Interface review of an antibody Fv against a bacterial sulfurtransferase

The starting design was an antibody Fv that sat against a mostly helical face of a bacterial sulfurtransferase. All structures, and every gain, loss or tie described here, were computed rather than measured.

Target sequence: MNTELPERDGDGYLTDMNAWTPEVARAMAEDDEYELTDEKWQQILKAREYYDEFNVVPPIRKFSKYLGADQKAMFKLWLTGPMKPITKYGGLPKPTGCV

Starting design: VH: EVQLVESGGGLVQPGGSLRLSCAASGFYLMINYMNWVRQAPGKGLEWVGEIWMPLNGGTTHYAESVKGRFTISRDDSKNSLYLQMNSLKTEDTAVYYCARLNVVFPSDEGRPPKFDPWGQGTTVTVSS VL: DIVMTQTPLSLSVTPGQPASISCKSSQSLVDDDGDTLLNWVLQKPGQSPQRLIYEVSNRYSGVPDRFSGSGSGTDFTLKISRVEAEDVGVYYCMQSYDGVTFGQGTKLEIK

Predicted structure:
């Protein structure tokens, strides 16, 4: 990898959302040893589309409806709460409304 | 900037074939359901068919009036949608649009959606 | 297929007066989450269609608040509280519950 990653904070999120590209996202995942399958990638792109539309990060309930996916299937795919890896590798703000 | 641009329309005889293209920019076709819609001269909008995003099966579905004659496909590397029209009839004369129509927005979002991508249309004329 | 029936098919309105367009679906448009997938689309003369309203009553960005949608299940209404010259065009209801189906359209003209 000859391209330096943009600055990441202590939780691994991009400090500047405008630095995001597909190449940056793949390099972030590779650096974290995190597998971005095609299905995960498509969900990341869909989350960026949501953010472009509404200028907010959705909670999982709203995002699963926007995606057309079952929430249980998403937890199986991501093996964790989906919105954290989605927003991290999507170059989106950290989820803050966890209440 | 979100944009759809149709092309490939023209004049064709009954029984002929045409292939329409729809190029997308500013968003990805592969994460969206996409539709073809047509409008005959002086008539209303008529749904022609759809292609589902690959994540949800990637299947195609058609209006009864075109089933077996029309085929929808996409090329994700070109971010482009296609409509292959075979065995054309005079009743197929219309302006053809591509559009994203099957988006479900959360109704309780604090701001309204702004993206409503439709193309400008391409004209198909089927006559002797 | 879901059939969408609009009335009236043509409407001539004095500027500043209200307009009302009815749409009836052949079956319920309510999904498993309780959302009703009924949309209103406007095609102004010489332009591509544009969506005005999604899920019965929610306006797209830039749509004036004089446009309002209402209804439930199978019966829906689009109202324009004060018609303006720029509102001329053809209005379609559109279901997106099972595929996509349009109503016949209602042509709105200024008297």
């Amino acid at each position: 990898m000859n391209t330096e990653l943009p600055e990441r904070d202590g939780d691994g999120y991009l400090t500047d959302m405008n630095a995001w590209t597909p190449e940056v996202a793949r390099a972030m995942a590779e650096d974290d040893e995190y597998e971005l399958t095609d299905e995960k990638w498509q969900q990341i792109l869909k989350a960026r589309e949501y953010y472009d539309e509404f200028n907010v990060v959705p909670p999982i309930r709203k995002f699963s409806k926007y995606l057309g996916a079952d929430q249980k299937a998403m937890f199986k795919l991501w093996l964790t709460g989906p919105m954290k890896p989605i927003t991290k590798y999507g170059g989106l703000p950290k989820p803050t409304g966890c209440v | 900037e979100v944009q759809l641009v149709e092309s490939g329309g023209g004049l064709v005889q009954p029984g002929g074939s045409l292939r329409l293209s729809c190029a997308a920019s500013g968003f990805y076709l592969m994460i969206n359901y996409m539709n073809w819609v047509r409008q005959a001269p002086g008539k209303g909008l008529e749904w022609v068919g759809e292609i589902w995003m690959p994540l949800n099966g990637g299947t195609t579905h058609y209006a009864e009036s075109v089933k077996g004659r029309f085929t929808i496909s996409r090329d994700d590397s070109k971010n482009s949608l296609y409509l292959q029209m075979n065995s054309l009839k005079t009743e197929d004369t219309a302006v053809y649009y591509c559009a994203r129509l099957n988006v479900v927005f959360p109704s309780d979002e604090g701001r309204p959606p702004k993206f409503d991508p439709w193309g400008q249309g391409t004209t198909v004329t089927v006559s002797s | 297929d879901i059939v969408m029936t609009q009335t009236p098919l043509s409407l001539s309105v004095t500027p500043g007066q209200p307009a009302s367009i009815s749409c009836k679906s052949s079956q319920s448009l309510v999904d498993d989450d309780g959302d009703t997938l009924l949309n209103w689309v406007l095609q102004k003369p010489g332009q591509s269609p544009q969506r005005l309203i999604y899920e019965v009553s929610n306006r797209y960005s830039g749509v004036p608040d004089r446009f309002s949608g209402s209804g439930s299940g199978t019966d829906f209404t689009l109202k324009i509280s004060r018609v303006e010259a720029e509102d001329v065009g053809v209005y379609y209801c559109m279901q997106s519950y099972d595929g996509v189906t349009f109503g016949q359209g209602t042509k709105l003209e200024i008297k």

HC and LC mark the binder's heavy and light chains, each numbered sequentially rather than by an antibody scheme. CDR-H1 lay along target Gln42, Leu45, Lys46 and Glu49, while CDR-H2 reached target Glu39 and Leu67. The long CDR-H3 covered target Tyr50, Phe54 and Tyr66 and paired with both acidic and basic residues around them. LC Asp31, Asp33 and Asp35 formed salt bridges with target Lys65. This design served as the first lead.

The first variant was HC I31V/N32S/R100M. HC Ile31 had rested against target Gln42, Leu45 and Lys46, HC Asn32 had hydrogen-bonded to target Lys46 and Glu49, and HC Arg100 had bridged target Glu49 and Glu53. Binding was expected to fall sharply relative to the starting design. The variant could not be placed reliably on the target. Losing a positive charge beside two glutamates was a plausible cause, though the swaps were not separated here.

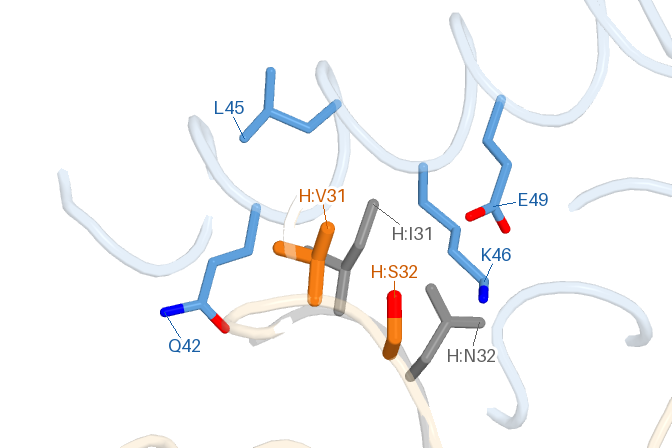
HC I31V and N32S, laid onto the starting pose near target Gln42, Leu45, Lys46 and Glu49, with old side chains gray, new ones orange and target residues blue. Each close-up shows one of several predicted models, with close polar atoms joined by dashes; only those that persist from model to model count as bonds in the text.

HC Y28N/N32D/R100I changed the same two polar residues along with HC Tyr28, which had leaned on target Leu45. With these swaps installed, the Fv was predicted to be a far inferior binder. Again no dependable pose emerged. Adding an aspartate and removing an arginine near target Glu49 probably made the surface too negative for that patch.

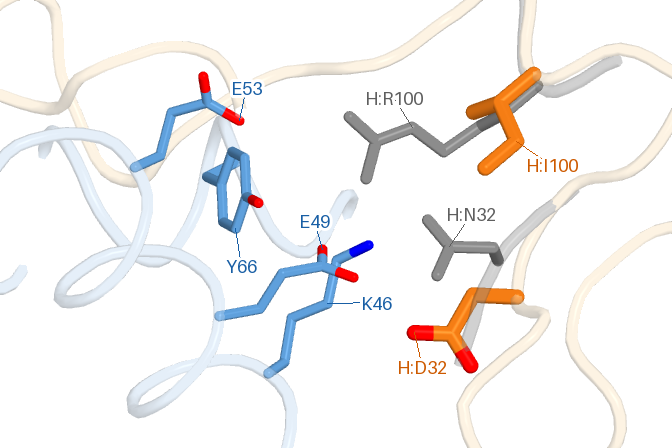
HC N32D and R100I, laid onto the starting pose near target Lys46, Glu49, Glu53 and Tyr66.

In HC V104L/P113A/F115K, the outgoing valine had touched target Lys65, the proline target Glu53 and Phe54, and the phenylalanine target Asp52 and Glu53. This variant was predicted to bind more avidly than the starting design and became the current lead. HC Leu104 now met target Phe54, HC Ala113 kept the proline's partners, and HC Lys115 formed a salt bridge with target Asp52 while retaining the backbone bond to Glu53. A lysine plausibly suited this acidic edge better than a phenyl ring, but the gain belonged to the whole set. It came despite the loss of HC Val103's contact with target Tyr66 and HC Asp108's bridge to target Lys62.

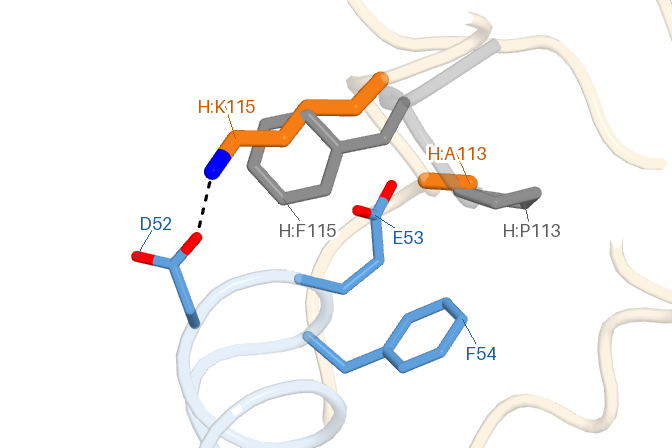
HC F115K and P113A beside target Asp52, Glu53 and Phe54.

Next came HC F105Y/P106Q/G110M. HC Phe105 had lain against target Lys65 and Tyr66, the backbones of HC Phe105 and Pro106 had bonded to target Tyr50 and Lys62 respectively, and HC Gly110 had grazed target Phe54 and Val56. In this variant, the modelled interaction was greatly weakened. The tyrosine kept the ring contacts, but both backbone bonds disappeared and the methionine found no stable partner. Replacing a rigid proline and a flexible glycine together may have disturbed the loop's shape.

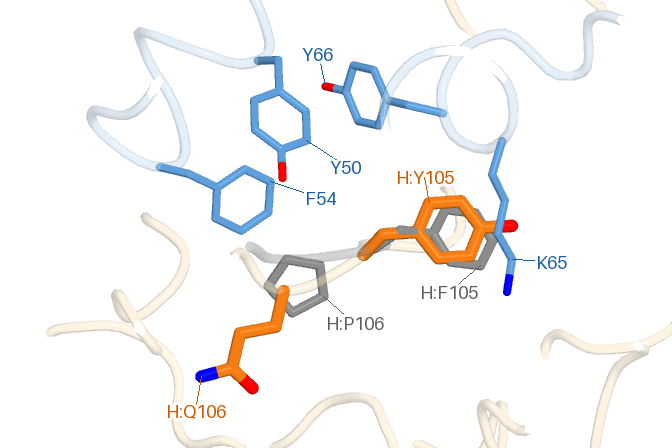
HC F105Y and P106Q with target Tyr50, Phe54, Lys65 and Tyr66.

HC P106F/S107E/A113S replaced the proline and serine whose backbones bonded to target Lys62 and Tyr50, plus the alanine against target Glu53 and Phe54. Had these swaps been adopted, the target was expected to be held much more weakly. No trustworthy pose was available to explain why, although the loop may again have missed its proline.

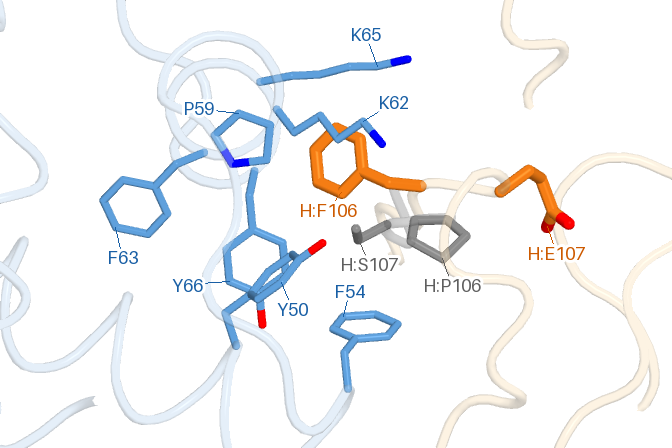
HC P106F and S107E amid target Tyr50, Phe54, Lys62 and Tyr66.

HC N32S was then tried alone, replacing the amide that hydrogen-bonded to target Lys46 and Glu49. Binding was expected to drop steeply relative to the current lead. The serine only brushed those residues, and farther away HC Lys115 lost its bridge to target Asp52. Serine was probably too short to reach the helix as asparagine had.

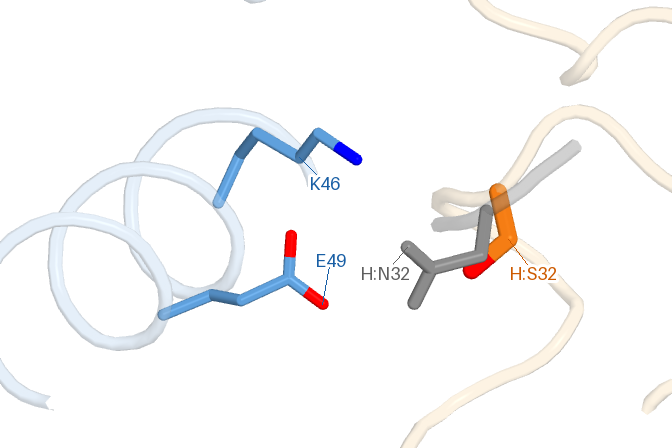
HC N32S facing target Lys46 and Glu49.

HC S107M/G110N/R111V altered the serine bonded to target Tyr50, the glycine near target Phe54 and Val56, and an arginine that hydrogen-bonded to the target backbone from Asp52 to Phe54. With these in place, the Fv was predicted to be a much poorer binder. Its position on the target was uncertain, so the loss could not be traced to any contact or single swap.

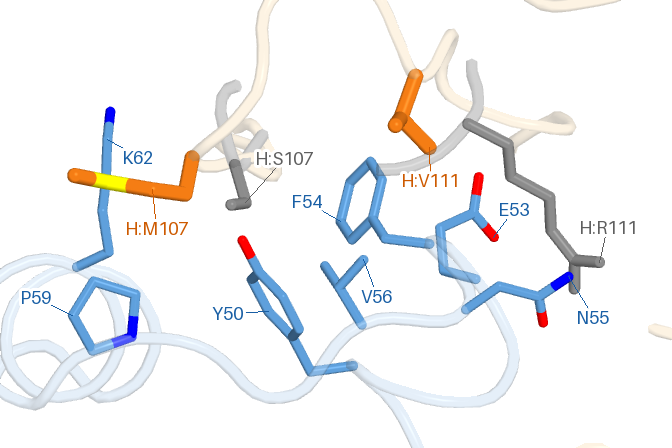
HC R111V and S107M with target Tyr50, Glu53, Phe54, Asn55 and Val56.

HC N102E replaced an asparagine that had only skimmed target Glu49 and Tyr66. The variant was predicted to bind more avidly than the current lead and took its place. HC Glu102 formed a salt bridge with target Lys46 and both touched and hydrogen-bonded to target Tyr66, while HC Asp108 regained its bridge to target Lys62. The longer, charged side chain apparently gained enough from these partners to outweigh its closeness to the like charges of target Glu49 and Glu53.

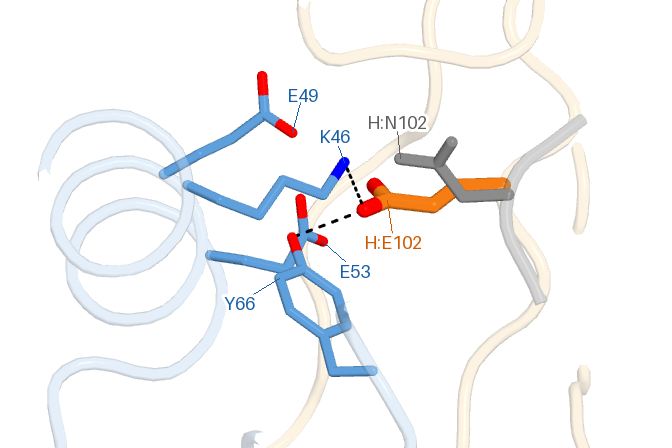
HC N102E among target Lys46, Glu49, Glu53 and Tyr66.

In HC M30I/R111G/P112K, the arginine had covered target Phe54 and Val56 and bonded to the backbone of Asn55. The methionine had made only glancing contact with target Gln42 and Leu45, as had the proline with target Glu53 and Phe54. The computed interaction was severely weakened. HC Ile30 settled against target Gln42, but HC Gly111 and Lys112 hardly reached the target. Lost arginine contacts and a floppier loop were both possible causes.

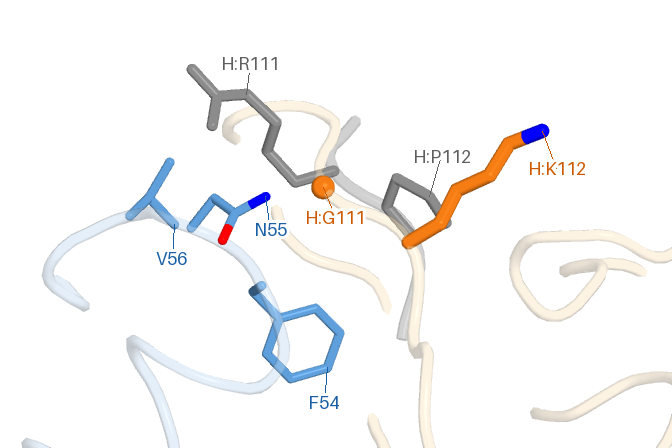
HC R111G and P112K beside target Phe54, Asn55 and Val56.

LC Y60F removed the hydroxyl from a CDR-L2 tyrosine on the fringe of target Glu53. If it were adopted, the target was predicted to be held far more weakly. The phenylalanine made no lasting contact, while HC Glu109 and Lys114 picked up contacts with target Val56 and Asp52. These changes did not explain so large a loss.

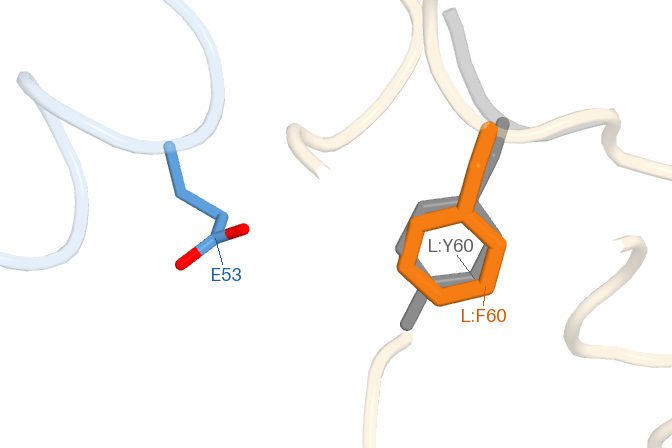
LC Y60F near target Glu53.

HC I31V/P54K/V103G shortened the isoleucine lying on target Gln42, Leu45 and Lys46 and changed two residues with no regular target partner. Binding was expected to decrease greatly relative to the current lead. HC Val31 kept the isoleucine's contacts and HC Lys54 reached target Gln42, but HC Glu102 lost its hold on target Tyr66. A glycine next door may have unsettled that glutamate, or CDR-H2 may have needed its proline.

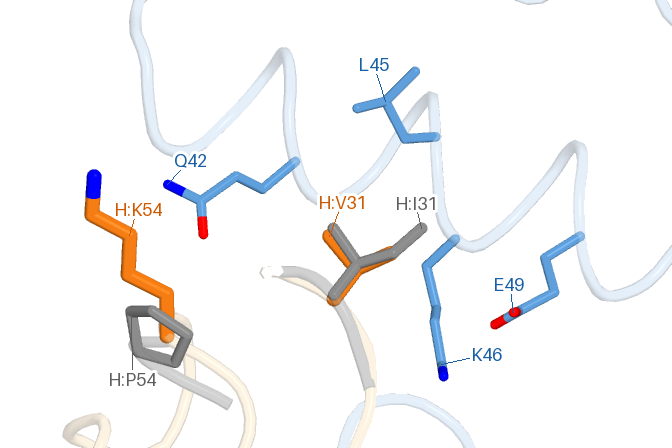
HC I31V and P54K with target Gln42, Leu45, Lys46 and Glu49.

HC L29F/M30I/I31V combined the same isoleucine swap with changes to a leucine that lacked a consistent target contact and the methionine at the edge of target Gln42 and Leu45. With all three installed, the Fv was predicted to be a superior binder, and it became the current lead. HC Phe29 still had no steady partner, HC Ile30 rested on target Gln42, and HC Val31 kept the earlier contacts. HC Tyr28 gained packing and a hydrogen bond with target Arg48, plus a backbone bond to target Glu49, although HC Asn32 let go of target Lys46 and HC Arg111 of target Phe54. The swaps may have reseated CDR-H1 along the helix. Two of them had also appeared in losing variants, a reminder that a combination's fate need not apply to each member.

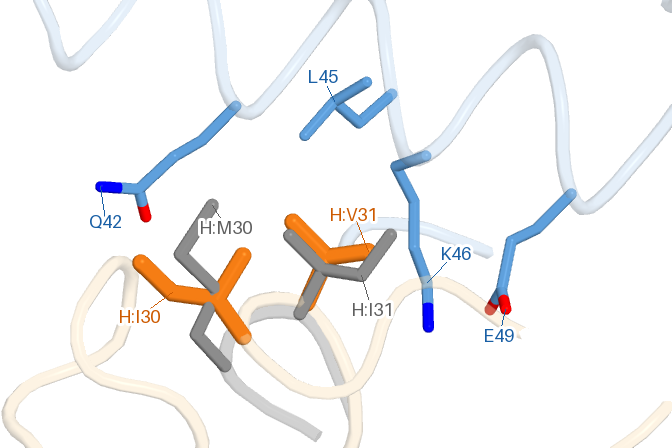
HC I31V and M30I along target Gln42, Leu45, Lys46 and Glu49.

HC F27R replaced a phenylalanine that scarcely met target Glu49. The variant was predicted to bind far less avidly than the current lead. The arginine lay close to target Arg48, the pose moved, and HC Tyr28 lost its backbone bond to target Glu49. Charge repulsion was a likely contributor, and the ring may also have supported the loop from within.

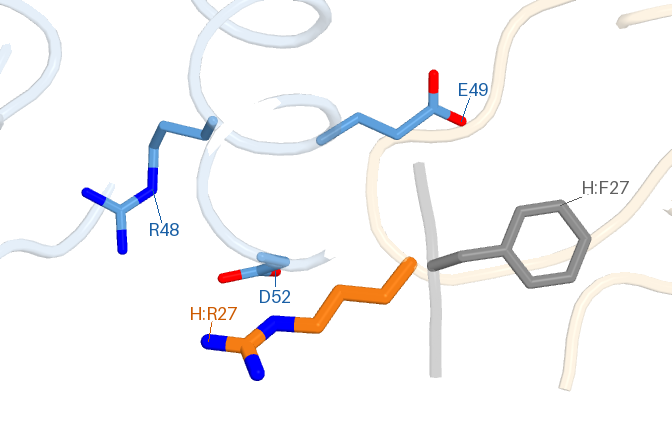
HC F27R beside target Arg48, Glu49 and Asp52.

HC V31I/L104I/D108E changed the valine on target Gln42, Leu45 and Lys46, the leucine on target Glu53 and Phe54, and an aspartate that touched target Pro59 and bridged Arg61 and Lys62. In this variant, the modelled interaction was much weakened. HC Ile31 added a contact with target Glu49, but HC Tyr28 lost contacts with target Arg48 and Glu49. HC Ile104 kept only target Phe54, and HC Glu108 made neither salt bridge. The basic patch seemed to require the aspartate's geometry as well as its charge, though the other swaps could have shared the blame.

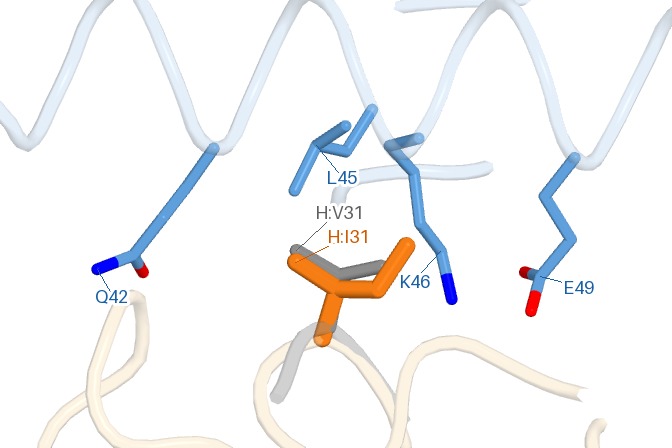
HC V31I with target Gln42, Leu45, Lys46 and Glu49.

HC M53E replaced a methionine that rested on target Leu67. Were it adopted, the target was expected to be held more weakly. The glutamate made only marginal contact there, probably because a carboxylate is a poor partner for a nonpolar leucine.

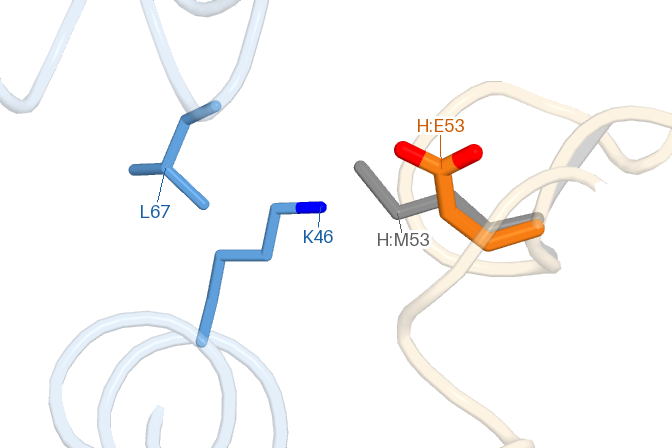
HC M53E near target Lys46 and Leu67.

HC R111H exchanged the arginine that by then lay on target Asn55 and Val56 and bonded to the Asn55 backbone. Binding was expected to stay about level with the current lead, which was retained. The histidine merely grazed target Phe54 and Asn55. The arginine's contacts therefore seemed dispensable in this setting, and the earlier losses involving valine or glycine here may have owed more to loop shape or the accompanying swaps.

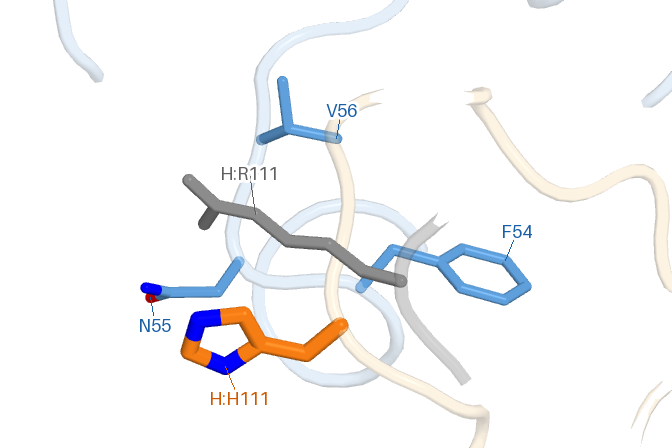
HC R111H beside target Phe54, Asn55 and Val56.

In HC P54S/L55V/S107I, the proline had brushed target Gln42, the leucine had spanned target Glu39, Gln42 and Leu67, and the serine had touched target Phe54. With these installed, the Fv was predicted to be an inferior binder. HC Ile107 gained contacts with target Tyr50, Val56 and Pro58, and HC Val55 gained a backbone bond to target Gln42. However, HC Ser54 found no partner, and both HC Val55 and Met53 lost target Leu67. The cost in CDR-H2 may have outweighed the new contacts.

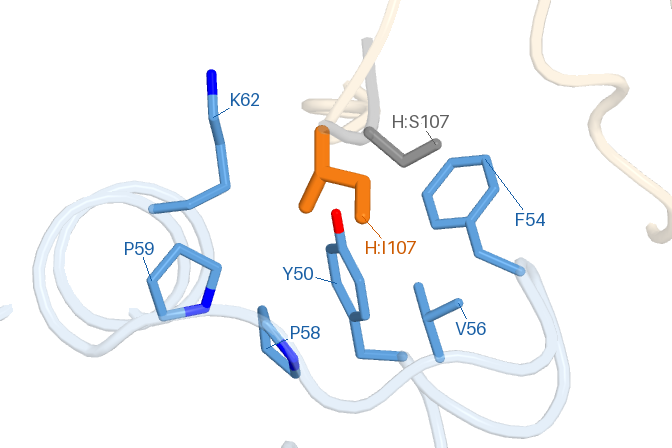
HC S107I with target Tyr50, Phe54, Val56 and Pro58.

The best design overall carried HC V104L/P113A/F115K, HC N102E and HC L29F/M30I/I31V, with LC unchanged. It had a confidently modelled interface and was predicted to bind far better than the start.

Final design: VH: EVQLVESGGGLVQPGGSLRLSCAASGFYFIVNYMNWVRQAPGKGLEWVGEIWMPLNGGTTHYAESVKGRFTISRDDSKNSLYLQMNSLKTEDTAVYYCARLEVLFPSDEGRPAKKDPWGQGTTVTVSS VL: DIVMTQTPLSLSVTPGQPASISCKSSQSLVDDDGDTLLNWVLQKPGQSPQRLIYEVSNRYSGVPDRFSGSGSGTDFTLKISRVEAEDVGVYYCMQSYDGVTFGQGTKLEIK

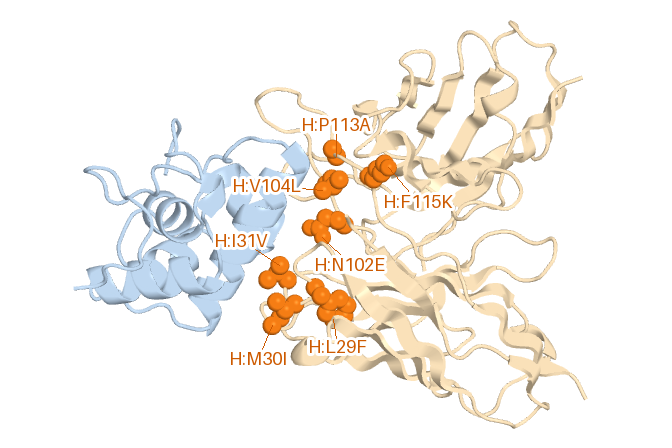
The final complex, with the target pale blue, the binder pale orange and the side chains that differ from the start as orange spheres.

The predictions favored a binder that matched this target's charges patch by patch: HC Arg100 against target Glu49 and Glu53, HC Glu102 against target Lys46, HC Asp108 against target Arg61 and Lys62, and the LC aspartates around target Lys65. Single swaps gave the clearest support for glutamate at HC 102 and for asparagine at HC 32, which reached target Glu49. HC Lys115 arrived in a favorable set, but its bridge to target Asp52 was not among the final contacts.

Around those polar pairs, the predictions favored an aromatic HC Tyr28 on target Leu45 and Arg48, branched nonpolar residues at HC 30 and 31 by target Gln42, nonpolar HC Met53 and Leu55 on target Leu67, and HC Leu104 and Ala113 on target Phe54. HC 111 tolerated histidine. They disfavored arginine at HC 27, serine at HC 32, glutamate at HC 53 and, for unclear reasons, phenylalanine at LC 60. Replacing HC Pro54, Arg100, Pro106, Ser107, Asp108 or Gly110 also fared poorly, but was tried only in combinations, so their individual importance remained an inference.